Q: What chemical problem does this site on the YybH family protein from Alphaproteobacteria pose for a minibinder?

A: It mixes aromatic and aliphatic side chains with charged and polar ones, across helices, strands and loops. A binder has to cover the greasy parts without stranding polar groups away from water or a partner. The structures and outcomes here are all computed, and none is measured.

Q: The target sequence is: MKKHETVLAASEAFYSALNSVFNKDPNPMSDVWLHSDDVTAMRPNGGREVGWKALWTAWKNVADVFEGGSVEMTERVIVTSGEFAYEIGLEKGTFYPGGKQVEVAHRATNIFRQVDGCWKIIHHHTDKSDGAIAVFESLES

The starting binder, 66 residues long, is: SELDEMLKGPLSKAEAEKAAFLLFLMIMDMLYEGPADDDEASEKAVERIKKLIKRKADKIDRLAKN

A model of the two together, with the target as the first chain:
């Protein structure tokens, strides 16, 4: 059974887990996050979670509310330094709030820590914006 | 809210698409405001979000139909 031995593999596993959340299964998130009191996340509309317990509750709530969706991380830049790495890119998603298809794009930053040869996510941040990518796409029409 | 103002009158196709995007943002905002460590309060907050989604989505549909 392979561990997440590269940062890219850990990132791919995180986005696979995130897609599972949007399809009502939050459980894979437990495998990709470090279970510590100082992991963090910042939401697109503001706010933050601190610690795995708060993050786990938040992921369960997202799974409960959403009725499908998919997310792809694009334009990845990964920088590794010792047992830490960061990743930036553009999260592109399709969601169905109330059955209405919505396309979104958010800039994202992820931070990973290597523990026992396995990379785990310790921070996930998506920017709070007026949907700059969505506005850009609207203007091109 | 901007969504609530839009829902006061008829919606073009473009306005209905913007309203759906604003609904997505409202959902994310409400999820942030939910309690993190009280299971009963969290379940009630999720129920309120789901009902509000349905009401707003149905209203978008009605206002965009014409």
């Amino acid at each position: 059974m392979k561990k997440h031995e590269t940062v890219l593999a850990a990132s791919e596993a995180f986005y696979s887990a995130l897609n599972s959340v949007f399809n009502k299964d939050p459980n894979p998130m437990s495998d990709v996050w470090l279970h510590s009191d100082d992991v963090t996340a910042m939401r697109p509309n503001g706010g933050r979670e601190v610690g795995w317990k708060a993050l786990w509750t938040a992921w369960k709530n997202v799974a409960d509310v959403f009725e499908g969706g998919s997310v792809e991380m694009t334009e990845r830049v990964i920088v590794t330094s010792g047992e830490f790495a960061y990743e930036i890119g553009l999260e592109k998603g399709t969601f169905y709030p109330g059955g209405k298809q919505v396309e979104v794009a958010h800039r994202a930053t992820n931070i990973f820590r290597q523990v026992d040869g396995c990379w785990k996510i310790i921070h996930h941040h998506t920017d709070k914006s007026d949907g700059a990518i969505a506005v850009f796409e609207s203007l091109e029409s | 809210s901007e969504l609530d103002e839009m829902l006061k009158g008829p919606l073009s196709k473009a306005e209905a698409e913007k309203a759906a995007f604003l609904l997505f943002l409202m959902i994310m905002d409400m999820l942030y405001e939910g309690p993190a460590d009280d299971d009963e309060a969290s379940e009630k907050a999720v129920e309120r979000i789901k009902k509000l989604i349905k009401r707003k989505a149905d209203k978008i549909d009605r206002l965009a139909k014409n």

Each mutant is made from the best binder so far, the parent, and compared with it. What do the binder replacements Phe21Trp and Phe24Ile do together?

A: The modelled interaction gets much weaker. From the parent's second helix, Phe21 touches target Val102 and Val104, while Phe24 meets target Phe66, Phe95 and Val104. The mutant has no reliable placement. Enlarging one ring and removing its neighbour may spoil the fit, but neither replacement can be blamed alone.

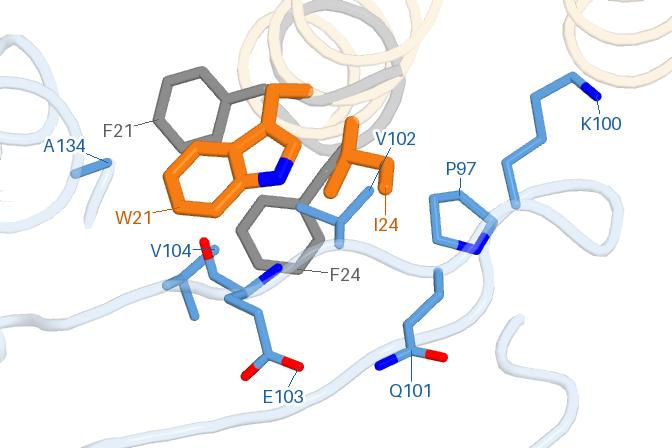
Phe21Trp and Phe24Ile on the parent's pose, with old side chains gray, new ones orange and target residues, including Pro97, Val102 and Val104, blue. In every panel, a dashed line is a polar contact in that particular model; the text goes by what most predictions agree on, which may be fewer bonds.

Q: What about Leu23Trp with Ala36Ser?

A: This pair also greatly weakens the predicted interaction. Binder Leu23 rests on target Pro97, and the binder's loop residue Ala36 touches target Ala54 while its backbone hydrogen-bonds to Thr57. Tryptophan may be too bulky, though no trustworthy pose is available to show it.

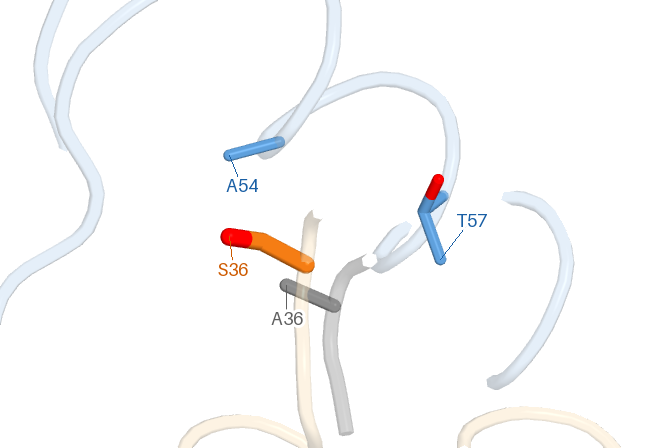
Ala36Ser beside target Ala54 and Thr57.

Q: And Tyr32Leu alone?

A: The modelled interaction gets weaker. Binder Tyr32, late in the second helix, lies against target Gly47, and with leucine the docking becomes uncertain. A flat ring may suit this surface better than a branched chain.

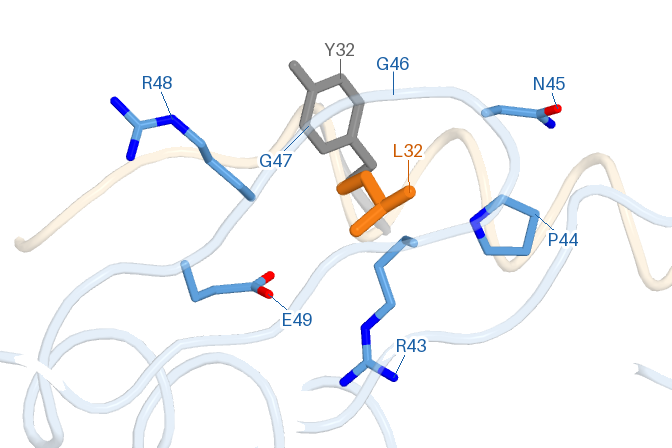
Tyr32Leu with the target stretch from Arg43 to Glu49.

Q: How does Phe24Ala with Leu25Met fare?

A: Predicted binding is far weaker. Alanine removes the ring that meets target Phe66, Phe95 and Val104, whereas binder Leu25 has no consistent contact in this parent. The lost ring is the likelier cause, but the mutant's own contacts are unresolved.

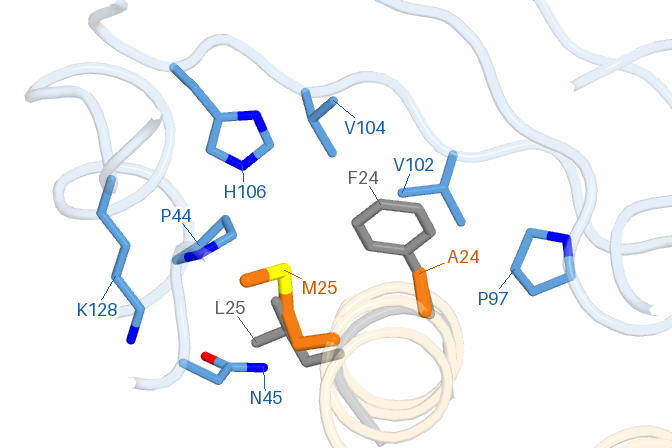
Phe24Ala and Leu25Met near target Pro44, Asn45, Pro97 and Val104.

Q: What happens with Leu23Ile and Lys50Arg?

A: The computed interaction weakens sharply. Binder Leu23 touches target Pro97, and Lys50, on the binder's third helix, forms a salt bridge with target Asp64 and hydrogen-bonds to its backbone. Hydrophobicity and charge are conserved, yet no clear pose emerges, so shape may matter at either position.

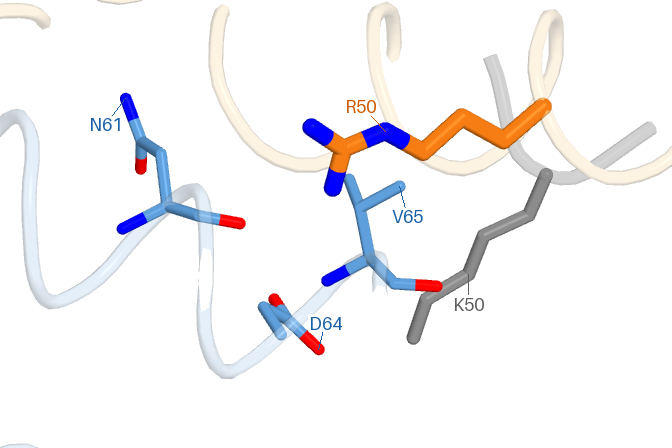
Lys50Arg on the parent's pose, with target Asn61, Asp64 and Val65.

Q: And Met28Gly with Ser42Phe?

A: The result is a much weaker modelled interaction. In the parent, Met28 contacts target Phe66, and Ser42 hydrogen-bonds to target Asn61. The mutant cannot be placed reliably. Glycine offers no side chain and tends to loosen helices, while phenylalanine cannot make that bond, so both could contribute.

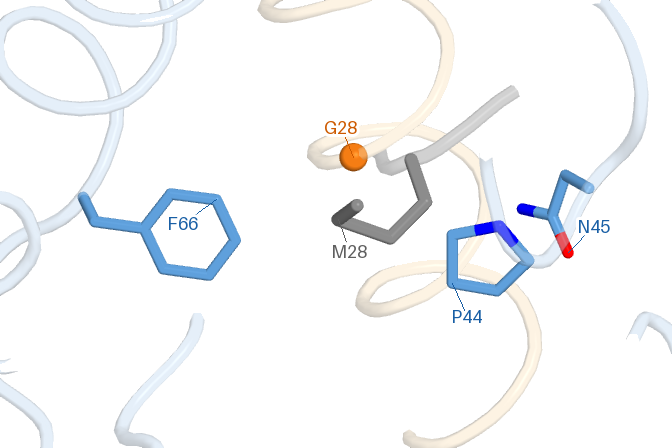
Met28Gly on the parent's pose, near target Pro44, Asn45 and Phe66.

Q: What comes of Phe24Asn with Ala36Val?

A: Predicted binding becomes far weaker. Asparagine would offer a polar amide to the greasy patch of target Phe66, Phe95 and Val104, and valine adds bulk where the binder's loop meets target Ala54 and Thr57. With the docking unsettled, either explanation remains an inference.

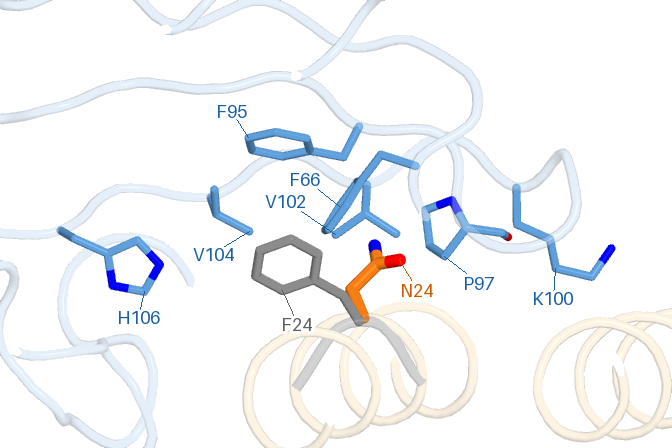
Phe24Asn on the parent's pose, among target Phe66, Phe95, Pro97 and Val104.

Q: How about Tyr32Thr and Ala57Glu?

A: They make the modelled interaction much weaker. The binder loses its ring against target Gly47, and a charged chain replaces the third-helix methyl group that sits on target Gly98. That close approach may leave little room for glutamate, though the mutant's position is unclear.

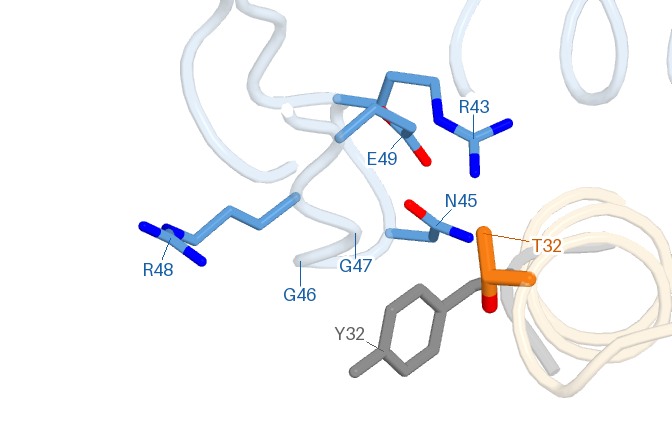
Tyr32Thr near target Arg43, Gly47 and Glu49.

Q: What does Ile27Ala do by itself?

A: It weakens the predicted interaction. Binder Ile27 reaches from the second helix to target Phe66 and Pro97. Alanine is probably too short to span them, and no dependable pose remains.

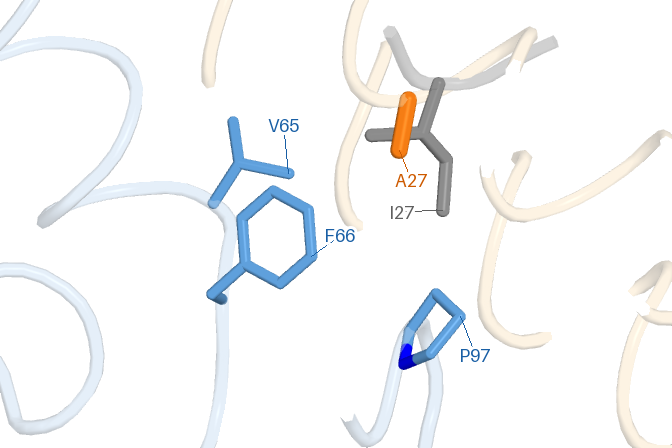
Ile27Ala with target Val65, Phe66 and Pro97.

Q: And Phe21Tyr with Tyr32Phe?

A: The modelled interaction gets much stronger, and this mutant becomes the parent. Binder Tyr21 keeps target Val102 and Val104, adds Phe136 and hydrogen-bonds to His106. Binder Phe32 leaves target Gly47 for a pocket lined by Ala41, Arg43, Glu49, Leu55, Ala58, Trp59 and Val62, and makes a backbone hydrogen bond with target Arg48.

The binder also shifts. Its Phe24, Leu25 and Met28 gain target Pro97, Pro44 and Phe22 respectively, while its Ala36 loses the bond to target Thr57 and its Val46 leaves target Asp64 and Val65. Plausibly, adding one hydroxyl satisfies a polar partner and removing another lets a ring bury itself, but their contributions cannot be separated.

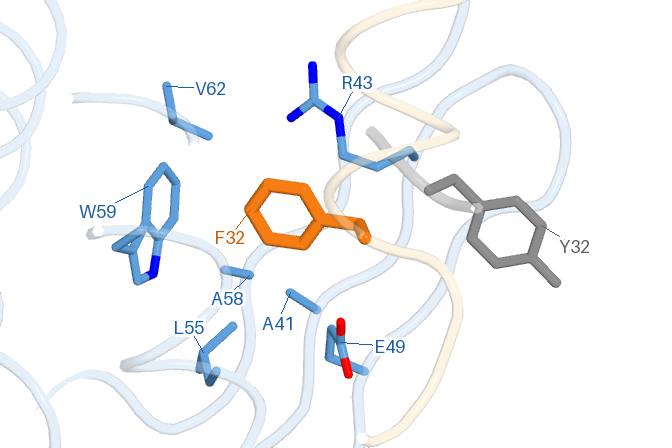
Tyr32Phe among target Arg43, Leu55, Ala58, Trp59 and Val62.

Q: What follows from Ser42Asn?

A: Predicted binding gets stronger, so Asn42 is carried forward. Both serine and asparagine at this third-helix position hydrogen-bond to target Asn61. The longer amide may reach it more comfortably, but the contacts alone do not explain the gain.

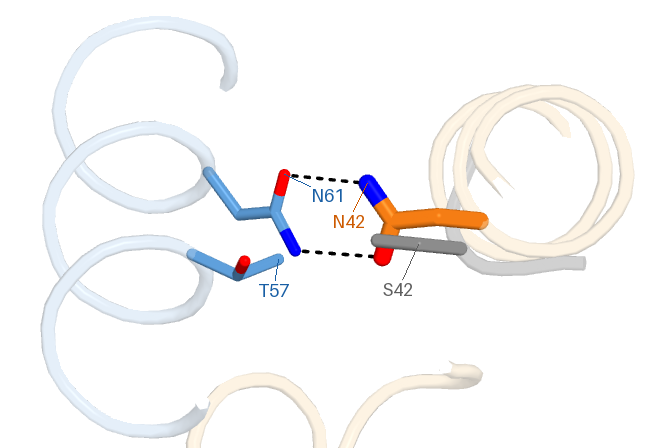
Ser42Asn beside target Thr57 and Asn61.

Q: How do Lys18Met and Tyr21Gln fare?

A: The computed interaction is far weaker. Binder Lys18 has no regular partner, whereas Tyr21 lies on target Val102 and Val104 and bonds to His106. No convincing pose results. Glutamine can form hydrogen bonds but lacks the ring's broad face, which may be the greater loss.

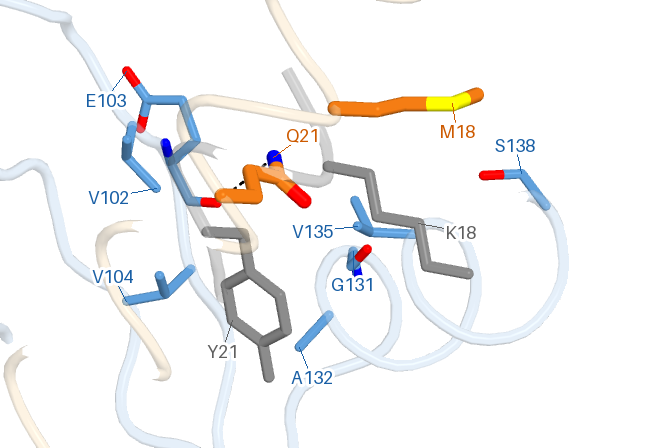
Tyr21Gln and Lys18Met near target Val102, Val104 and Val135.

Q: And Lys18Arg with Met26Glu?

A: The modelled interaction gets weaker. Binder position 18 still makes no lasting contact, and position 26 only grazes target Asn45 before and after. Binder Phe32 even picks up target Val62, a contact that comes and goes between predictions, so the interface offers no clear reason.

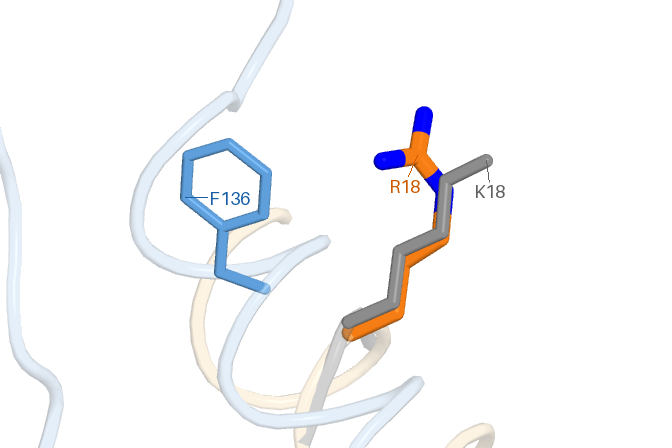
Lys18Arg with target Phe136.

Q: What about Phe24Glu with Ile27Val?

A: Predicted binding weakens greatly. The parent's Phe24 sits among target Phe66, Phe95, Pro97 and Val104, and its Ile27 shares Phe66 and Pro97. Burying a carboxylate there is probably costly, and valine trims the adjacent packing, although the mutant's arrangement is uncertain.

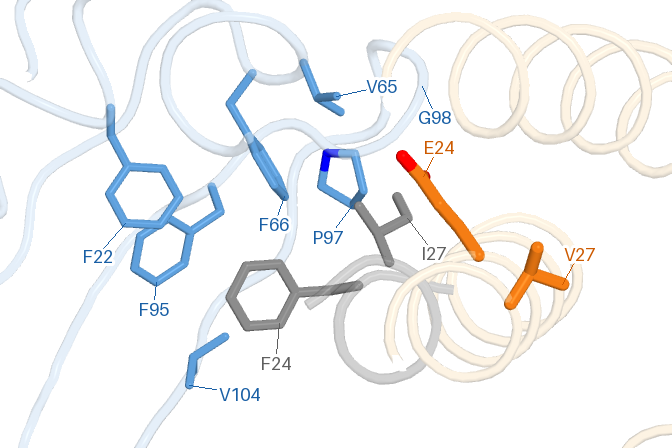
Phe24Glu and Ile27Val on the parent's pose, with target Phe66, Phe95, Pro97 and Val104.

Q: What is the effect of Ala20Leu and Asp61Ser?

A: The modelled interaction comes out weaker. Binder Leu20 keeps target Lys100 and adds Val102, while binder Ser61 makes a hydrogen bond to Lys100 in place of a salt bridge. The binder's Tyr21 loses target Val102, and its Leu23 and Phe24 lose target Pro97. Its Phe32, Val46 and Ile49 gain contacts, apparently too little to offset the lost charge pair and disturbed packing.

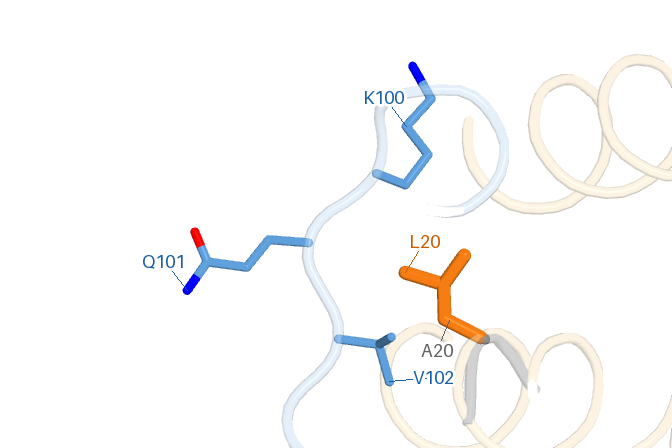
Ala20Leu beside target Lys100, Gln101 and Val102.

Q: And Asp29Gln with Pro35Trp?

A: A far weaker interaction is predicted. Binder Asp29 touches target Asn45 and hydrogen-bonds to the backbone of Gly47, while Pro35, in the binder's loop, just brushes target Thr57. Losing the charge or reshaping the loop could each explain why no firm pose appears.

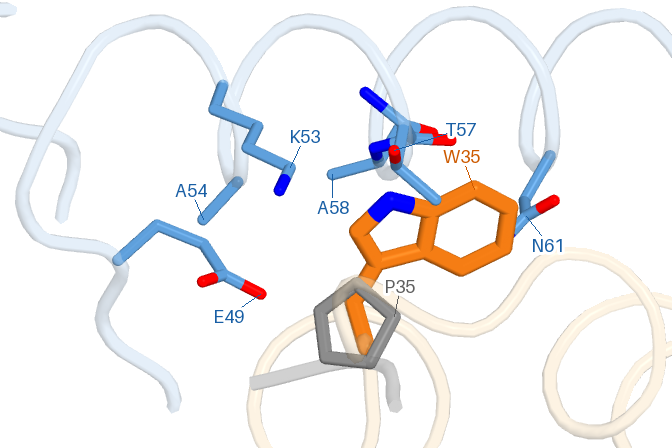
Pro35Trp on the parent's pose, near target Lys53, Ala54 and Thr57.

Q: How does Leu25Asn do alone?

A: It makes the modelled interaction weaker. Binder Leu25 lies against target Pro44, Asn45 and Lys128, but asparagine only skims Lys128. The binder's Tyr21 loses its bond to target His106, and its Phe24 and Met28 lose target Pro97 and Phe22 respectively. Despite new contacts for binder Phe24, Leu31 and Phe32, this suggests leucine helps seat the second helix.

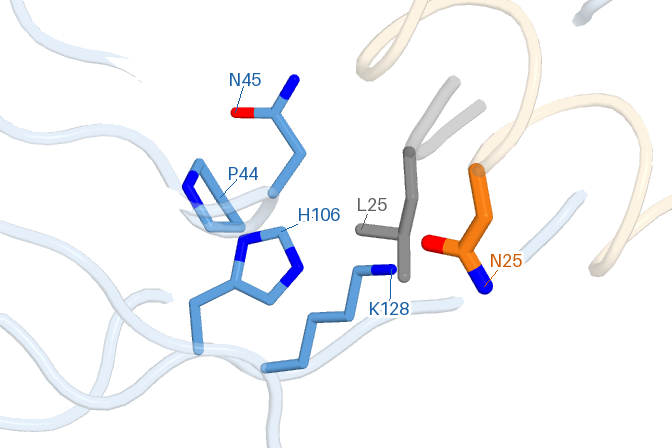
Leu25Asn with target Pro44, Asn45, His106 and Lys128.

Q: What about Met26Glu with Gly34Ala?

A: The predicted interaction gets stronger, and both replacements join the parent. Binder Glu26 still only grazes target Asn45, and the binder's loop position 34 trades a faint touch on target Glu49 for one on Asn61. Binder Leu31 gains a backbone hydrogen bond to target Asn61 and contact with Phe66, and binder Phe32 meets target Val62. The binder's Leu23 and Lys50 stop packing against target Pro97 and Asp64 respectively.

Alanine may steady the loop, since it is less flexible than glycine. Met26Glu also occurs in the unfavorable pairing with Lys18Arg, but neither of the present replacements appears alone, so the credit stays with the pair.

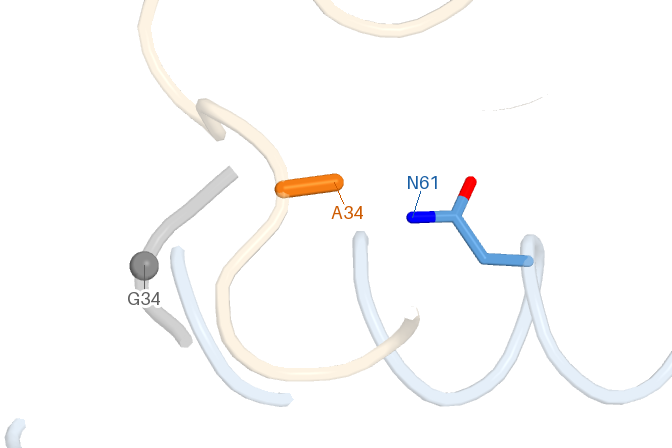
Gly34Ala near target Asn61, with the earlier binder laid onto the mutant's pose.

Q: And Met28Thr?

A: The modelled interaction becomes much weaker. Binder Met28 reaches target Phe22, Val62 and Phe66, whereas threonine scarcely reaches Phe66. The binder also loses Phe24's contact with target Pro97, Asp29's salt bridge to target Arg43 and Leu31's bond to target Asn61, though its Ile49 and Lys50 gain packing. A short, branched, polar residue seems unable to fill methionine's space.

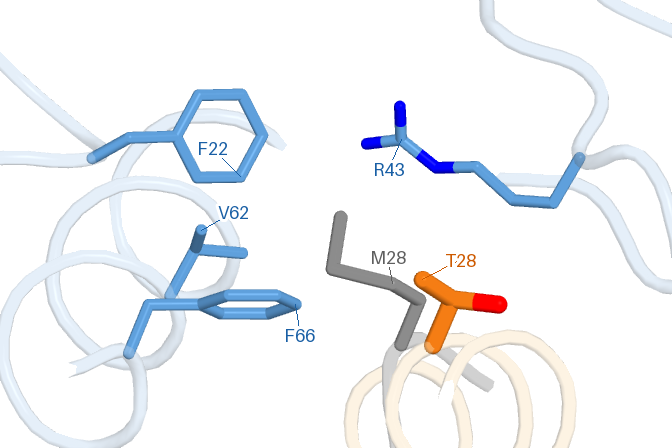
Met28Thr among target Phe22, Arg43, Val62 and Phe66.

Q: Which design ranks highest overall?

A: The one carrying Phe21Tyr, Met26Glu, Tyr32Phe, Gly34Ala and Ser42Asn. Its modelled interaction is much stronger than the starting binder's, and its interface is predicted with confidence.

Its sequence is: SELDEMLKGPLSKAEAEKAAYLLFLEIMDMLFEAPADDDEANEKAVERIKKLIKRKADKIDRLAKN

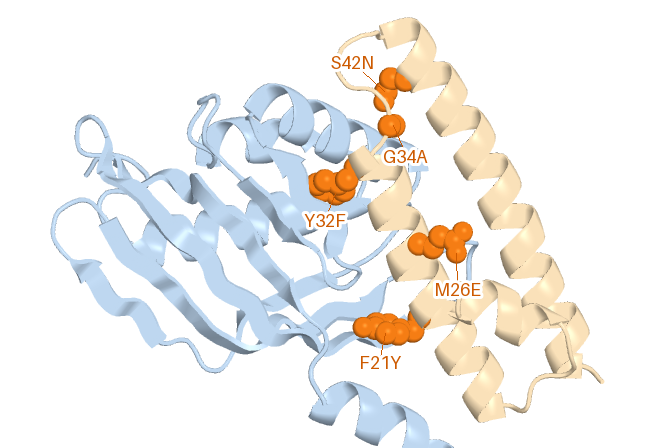
The whole final complex, with the target pale blue, the binder pale orange and side chains that differ from the start as orange spheres.

Q: So what does this target want from a binder?

A: The predictions favor a helix with a large hydrophobic face. Binder Phe24, Ile27, Met28 and Leu31 surround target Phe66, while binder Leu25 covers target Pro44 and Asn45. Two different rings flank them: tyrosine at 21, which hydrogen-bonds to target His106, and phenylalanine at 32, in the pocket by target Leu55 and Trp59.

Around that face, the favored design matches polar partners. Binder Asn42 bonds to target Asn61, and salt bridges join binder Asp29 and Glu33 to target Arg43, binder Lys50 to target Asp64, and binder Asp61 to target Lys100. Binder Glu26 and Ala34 are favored together, despite little direct contact.

The predictions argue against small or polar replacements at binder positions 25, 27 and 28, and against giving up the ring at 32. Removing the ring at 21 or 24 also looks costly, as does altering the charged residues at 29, 50 or 61, though that evidence comes only from paired replacements.